Interviewer: The target is a type II toxin-antitoxin system RelE/ParE family toxin from Oscillospiraceae: MYKLKITPAAAGDLAEISAYISMQLHNPQAARRIAKNITHDLRLLQQNPHLGFSVSSKIGRETNLRALLSGNYFLFYCVENETIQISRILDGRQDYLRVLFRTEEEK

The starting minibinder is: PDPYFLFLLLRAALRAAARLYRIRRRRGGRPNSAVLSAYYRAFRRTLRIFLGNDNFEIEPPEGVEEEEEEE

Computed backbone of the complex, before any changes:
């Protein structure tokens, strides 16, 4: 069984998602359901970290980042040394590649 | 585990997340270490129960420091 390592960014992402749905959409039941579903999929990753797909295939570049779709949210993670590091939890309907890589020049 | 207990755990974690979210939305709002720690404790507790194992670690957010004796 792989160890999960949750980054501050990913923990913050889940807090934002949960609070937005609960407070702004006035739907705490859906917020709980989404949090439960994400946690379930994290457990599946502990048992099989290759359930997701490689982000390399999406961007045409080498990267060790993988993604698993949990409802409408992507769980972005890396696998190293029997550890799964959850890097971000992002809405799959946004431009998540931009958020993940920030490859634009900003001069 | 009891379904009602699981509901209470998720609700507590959501309340902590909501508190963090409300503070961050205020202009000049910045959550202190107590607010951050409360969220991380609730999240860790919820994860332990829902994962059914302790094989995980939640990294503390930047700027959250544990108190240590200095005297």
């Amino acid at each position: 069984m792989y160890k999960l390592k949750i980054t501050p960014a990913a923990a913050g992402d889940l807090a934002e998602i949960s609070a937005y749905i609960s407070m702004q959409l006035h739907n705490p039941q859906a917020a709980r359901r989404i949090a439960k579903n994400i946690t379930h999929d994290l457990r599946l990753l502990q048992q099989n970290p290759h359930l997701g797909f490689s982000v390399s295939s999406k961007i045409g570049r080498e990267t060790n980042l993988r993604a698993l779709l949990s409802g409408n949210y992507f769980l972005f993670y890396c696998v190293e040394n029997e550890t799964i590091q959850i890097s971000r939890i992002l809405d799959g309907r946004q431009d998540y590649l931009r958020v993940l890589f920030r490859t634009e020049e900003e001069k | 585990p009891d379904p009602y207990f699981l509901f209470l755990l998720l609700r507590a974690a959501l309340r902590a997340a909501a508190r963090l979210y409300r503070i961050r939305r205020r202009r000049g709002g910045r959550p202190n270490s107590a607010v951050l720690s409360a969220y991380y404790r609730a999240f860790r507790r919820t994860l332990r129960i829902f994962l059914g194992n302790d094989n995980f670690e939640i990294e503390p957010p930047e700027g959250v420091e544990e108190e240590e004796e200095e005297e």

Where do they meet?

Designer: The binder's two helices lie against the target's helical face, including A11, A15, R32 and T39, while a short binder strand pairs with target L4 and I6. All structures and binding effects here are computed and would need experimental confirmation.

Interviewer: Tell me what L14->I + N53->Y in the binder does to affinity.

Designer: It's predicted to lower it sharply. Binder L14 packs against target S18, A31 and R32, and loop residue N53 hydrogen-bonds to target Q46. The variant has no reliable pose, so either loss could matter.

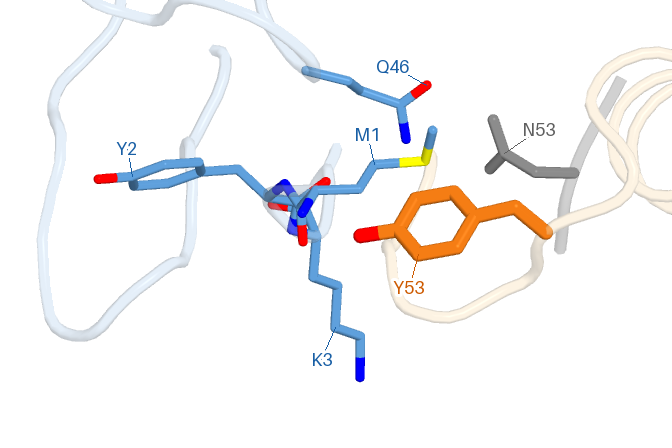
N53->Y overlaid on the earlier pose near target M1 and Q46, with the old side chain gray, the new orange and target residues blue. Here and below, any dashes link polar atoms that lie close in one sampled model; the text follows the consensus of the predictions, so the two can differ.

Interviewer: How does Y21->E + E59->G change affinity?

Designer: Probably lowers it. Binder Y21 rests on target E16, A19 and M23, and E59 forms a salt bridge with target K5. Glutamate might repel E16, and glycine cannot keep that bridge, but the placement is too uncertain to tell.

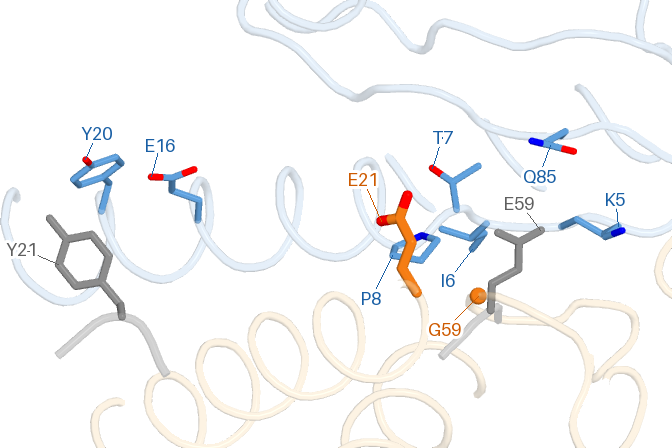
Y21->E and E59->G with target K5, P8 and E16.

Interviewer: I need a binder at least as good as the baseline, our best so far. Does A18->G + L51->F + E57->D qualify?

Designer: No, it's predicted to fall far short, without a dependable pose. Binder L51 sits among target L4, T39, L42 and R43, where a ring may not fit. Glycine could also loosen the first helix, and aspartate shortens the reach to target K3.

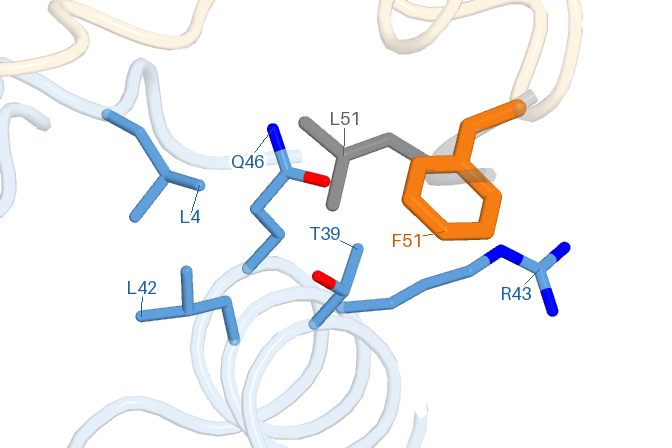
L51->F overlaid on the earlier pose near target L4, L42 and R43.

Interviewer: Tell me what L20->V + R24->A + E57->D does.

Designer: It lowers predicted affinity. Binder positions 20 and 24 have little contact to lose. D57 keeps the backbone pairing but drops the salt bridge to target K3, and binder Y21 and R22 leave target M23. Either may contribute.

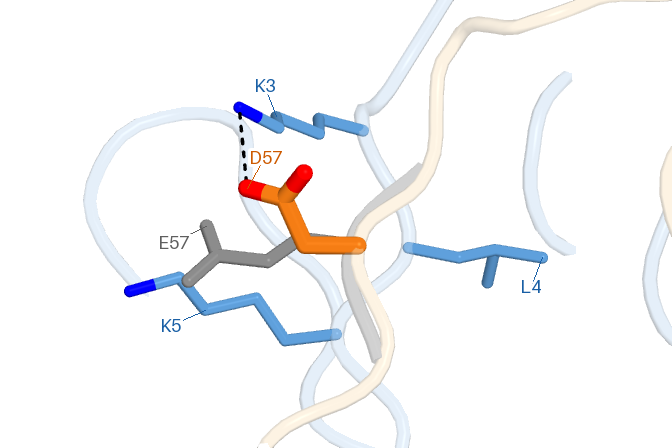
E57->D beside target K3, L4 and K5.

Interviewer: How does F7->Y + L10->I + L51->F affect binding?

Designer: Probably weakens it greatly, and no clear pose emerges. Binder F7 and L10 both lean on target R32 in the baseline. Phenylalanine at 51 recurs in a large loss, suggesting crowding, though it isn't isolated.

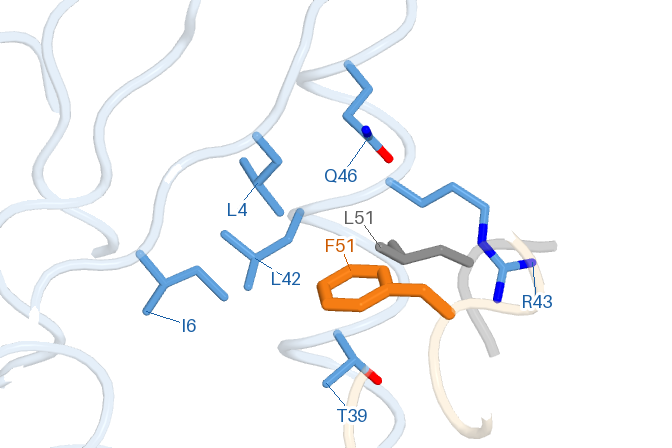
L51->F among target L4, T39, L42 and R43.

Interviewer: Does Y4->M + F5->D + R11->L clear the bar?

Designer: Yes, it's predicted to surpass the baseline, and replaces it. These first-helix positions previously made little contact. The pose shifts, with binder M4 packing on target R32, A35 and K36, and D5 forming a salt bridge with R32. Binder L11 covers target A11, L14 and A15. Matched charge and hydrophobic cover plausibly both help.

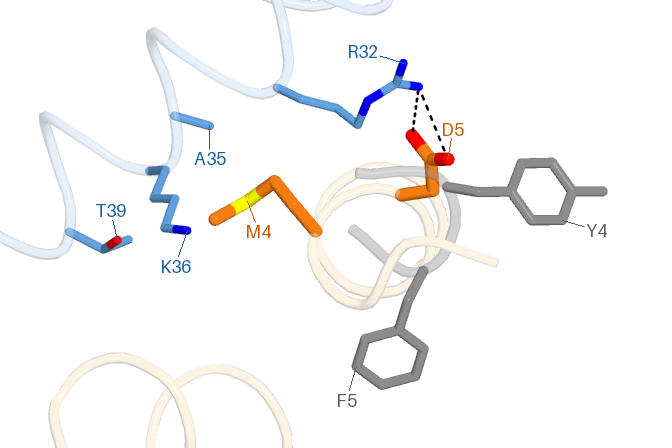
Y4->M and F5->D near target R32, A35 and K36, with the old binder overlaid on the new pose.

Interviewer: Tell me what D2->P + A17->G + F56->V does.

Designer: It leaves predicted affinity about unchanged, so the baseline stays. Binder position 2 loses its salt bridge to target R32, which seems dispensable. Position 17 has no steady contact either way, and valine packs on target L4 as phenylalanine does.

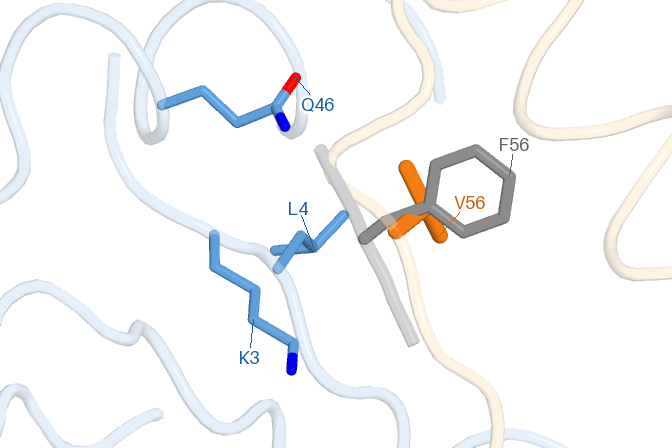
F56->V near target K3, L4 and Q46.

Interviewer: How does L8->Y + F50->M change affinity?

Designer: Probably lowers it. Binder L8 touches target S18 and A35, whereas tyrosine reaches toward S22 and P28, perhaps too large for the original spot. Binder M50 keeps the contact with target T39.

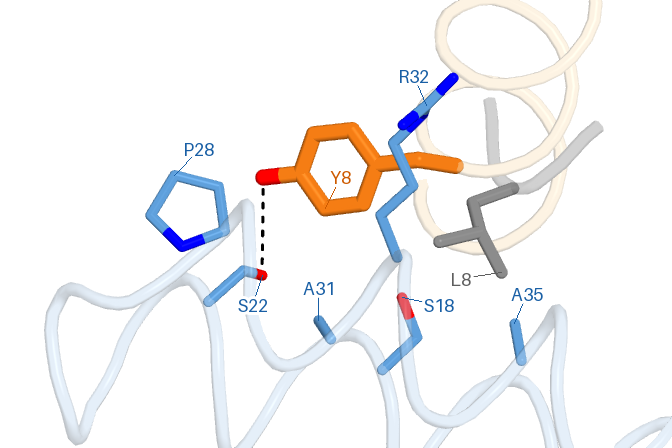
L8->Y among target S18, S22, P28 and A35.

Interviewer: Is R15->A + F56->V + E59->T at least as good as the baseline?

Designer: Yes, it's predicted to be better, and we carry it forward. Binder R15 only grazes the target helix, while alanine packs against target A15 and E16, perhaps allowing a closer fit. Binder V56 and T59 keep their predecessors' contacts. No single change can take the credit.

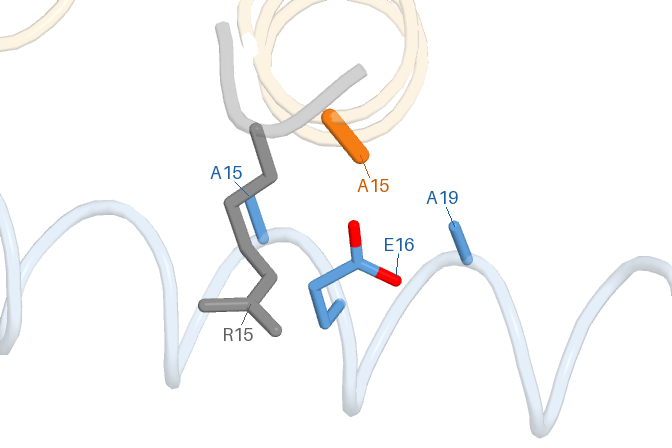
R15->A near target A15, E16 and A19, with the old binder overlaid on the new pose.

Interviewer: Tell me what A12->P + T59->E does.

Designer: It lowers predicted affinity. Binder E59 gains a hydrogen bond to target Q85, and P12 touches target A19 as well as M23, so those contacts don't explain it. Proline may distort the first helix, whose F7 loses target T39.

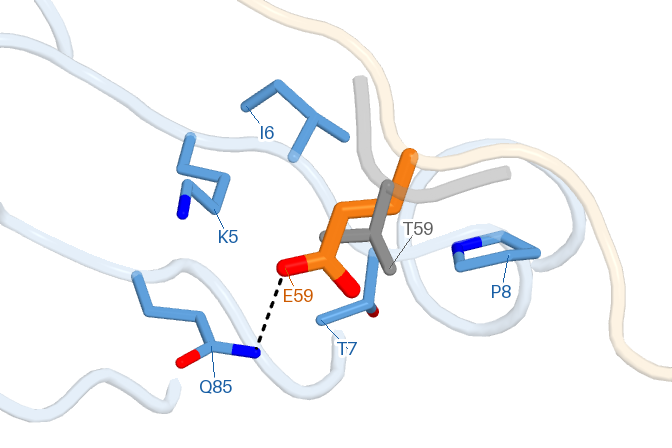
T59->E near target K5, P8 and Q85.

Interviewer: How does L8->Y + N53->Y change affinity?

Designer: Probably lowers it steeply, with no trustworthy pose. Binder L8 now packs on target A31 and R32, and N53 bonds to target Q46. Both tyrosines appear in earlier losses, so bulk may suit neither spot.

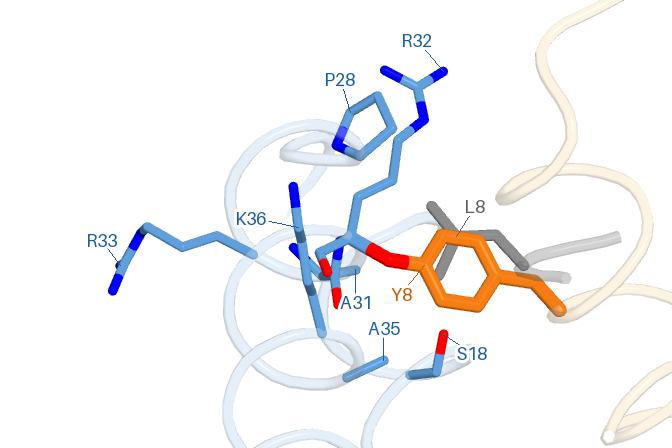
L8->Y near target A31, R32 and A35.

Interviewer: Does L11->F + L51->I + E57->P meet the bar?

Designer: No, it's expected to fall far below, and its position is unresolved. Proline lacks the backbone NH that binder E57 uses for pairing with the target strand. The other changes reshape the leucines facing target L14 and L42, so blame is uncertain.

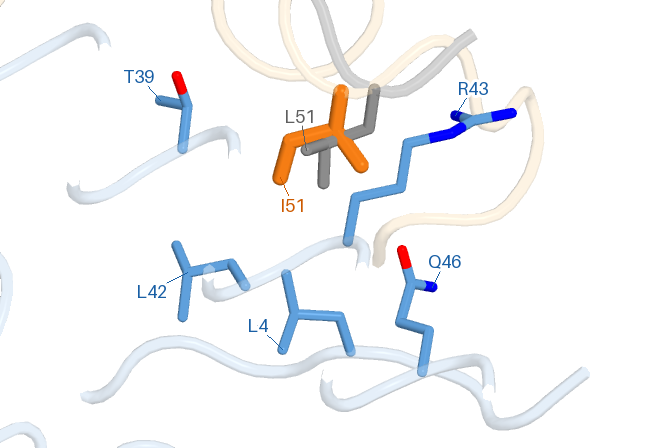
L51->I near target T39, L42 and R43.

Interviewer: Tell me what M4->D + N53->I + I58->E does.

Designer: It cuts predicted affinity heavily, leaving no credible pose. Charges replace binder M4, packed on target R32 and K36, and I58, packed on target I6. Isoleucine also cannot make N53's side-chain hydrogen bond to target Q46. Each could hurt.

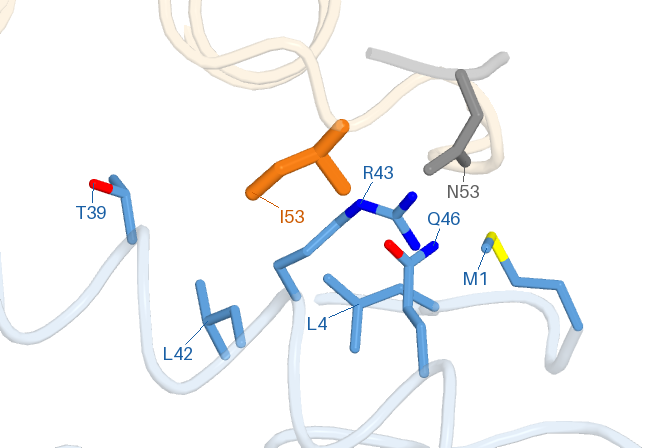
N53->I overlaid on the earlier pose near target M1 and Q46.

Interviewer: How does L14->M + Y40->V + L47->K affect binding?

Designer: Probably weakens it severely, and the pose is uncertain. Binder L47 sits against target I6, T39 and L42, a largely nonpolar patch likely to disfavor lysine. Binder L14 and Y40 both cover target A11, and that packing may suffer too.

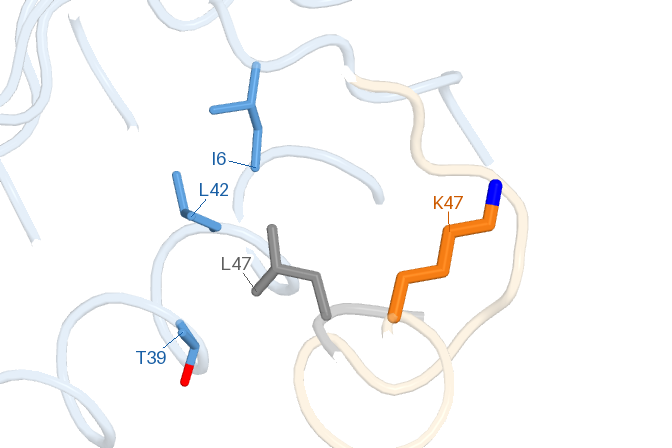
L47->K beside target I6, T39 and L42.

Interviewer: Does P1->S + A18->R hold up against the baseline?

Designer: Yes, it's predicted to beat it, and becomes the baseline. Binder A18 has no steady contact, but arginine reaches out to hydrogen-bond with target P8's backbone and pack on G12. That is the likelier cause, since binder position 1 stays off the target.

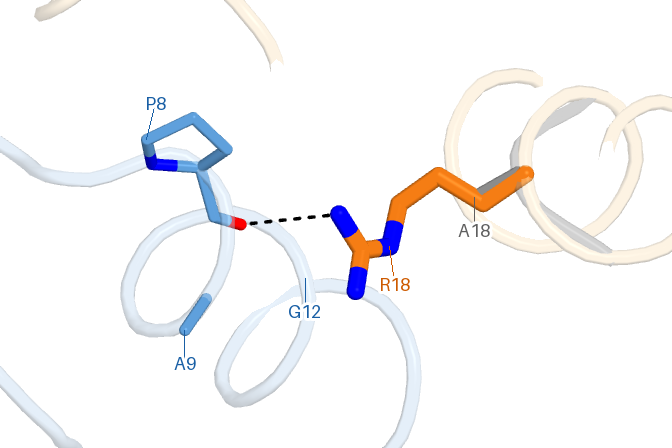
A18->R near target P8, A9 and G12.

Interviewer: Tell me what T46->A + I58->V + P60->V does.

Designer: Predicted affinity stays about level, so we keep the baseline. Binder V58 still packs on target I6, suggesting a smaller hydrophobic residue suffices. Binder positions 46 and 60 have little contact to lose.

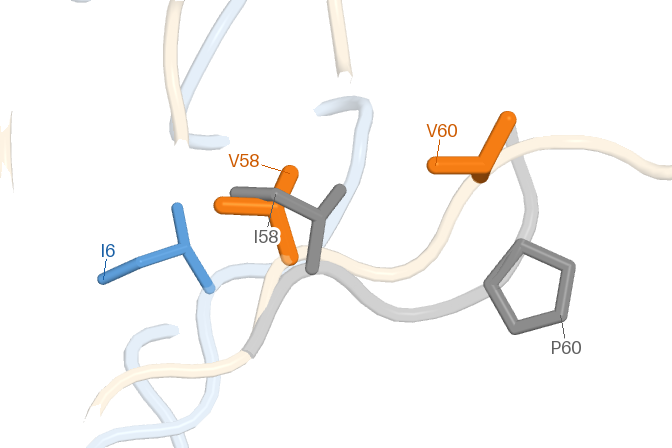
I58->V and P60->V with target I6.

Interviewer: How does D5->E + L47->Q change affinity?

Designer: Probably lowers it greatly. Binder E5 keeps the salt bridge to target R32, but Q47 loses leucine's contacts with target I6, T39 and L42. The pose shifts, and binder M4 leaves R32 and K36. I suspect the polar residue at 47, though it isn't tested alone.

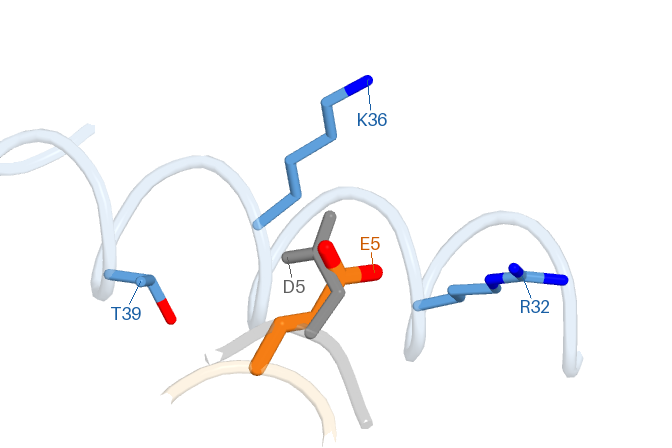
D5->E near target R32, K36 and T39, with the old binder overlaid on the new pose.

Interviewer: Does L11->F + L14->I + I58->V clear the bar?

Designer: No, it's predicted to fall far short. Binder F11 and V58 keep their partners, but I14 loses target A11, and R18 replaces R19 in a salt bridge with target E16. These modest differences don't explain so large a drop. V58 is tolerated earlier, which points toward the helix changes.

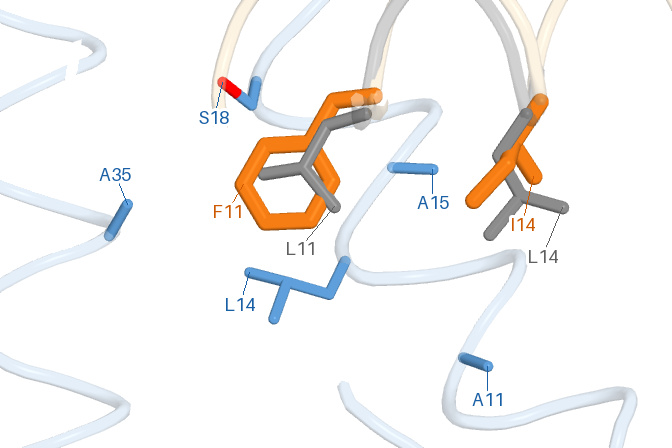
L11->F and L14->I against target A11, L14, A15 and S18.

Interviewer: Which design comes out best?

Designer: The one carrying Y4->M + F5->D + R11->L, then R15->A + F56->V + E59->T, then P1->S + A18->R. It's predicted to bind far better than the start, with a confidently modelled interface.

Its sequence is: SDPMDLFLLLLAALAAARRLYRIRRRRGGRPNSAVLSAYYRAFRRTLRIFLGNDNVEITPPEGVEEEEEEE

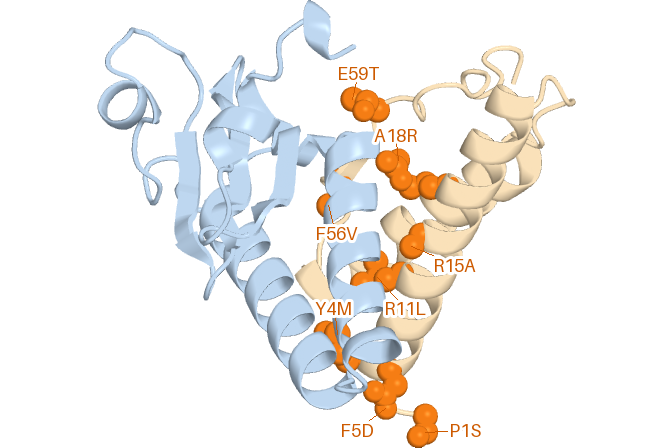
The final complex, with the target pale blue, the binder pale orange and side chains differing from the start as orange spheres.

Interviewer: What does this target want from a binder?

Designer: The predictions favor hydrophobic cover of its helical face. Binder L11, L14, Y40 and F43 surround target A11, with L11 and L14 also covering target A15. Binder L47 and L51 pack around target L42, and M4 and L8 lie along target R32.

Around that, they favor binder D5 pairing with target R32, R19 with target E16, R18 reaching target P8's backbone and N53 bonding to target Q46, plus a small residue at binder 15. Binder residues 55 to 59 should keep their backbone pairing with target L4 and I6, with valine enough at 56 and 58.

Avoid aromatic rings at binder 8, 11, 51 and 53, polar side chains at 47, and proline within the first helix or paired strand. Even leucine-to-isoleucine swaps at the interface accompany predicted losses. These changes all come in combinations, so each warning is an inference.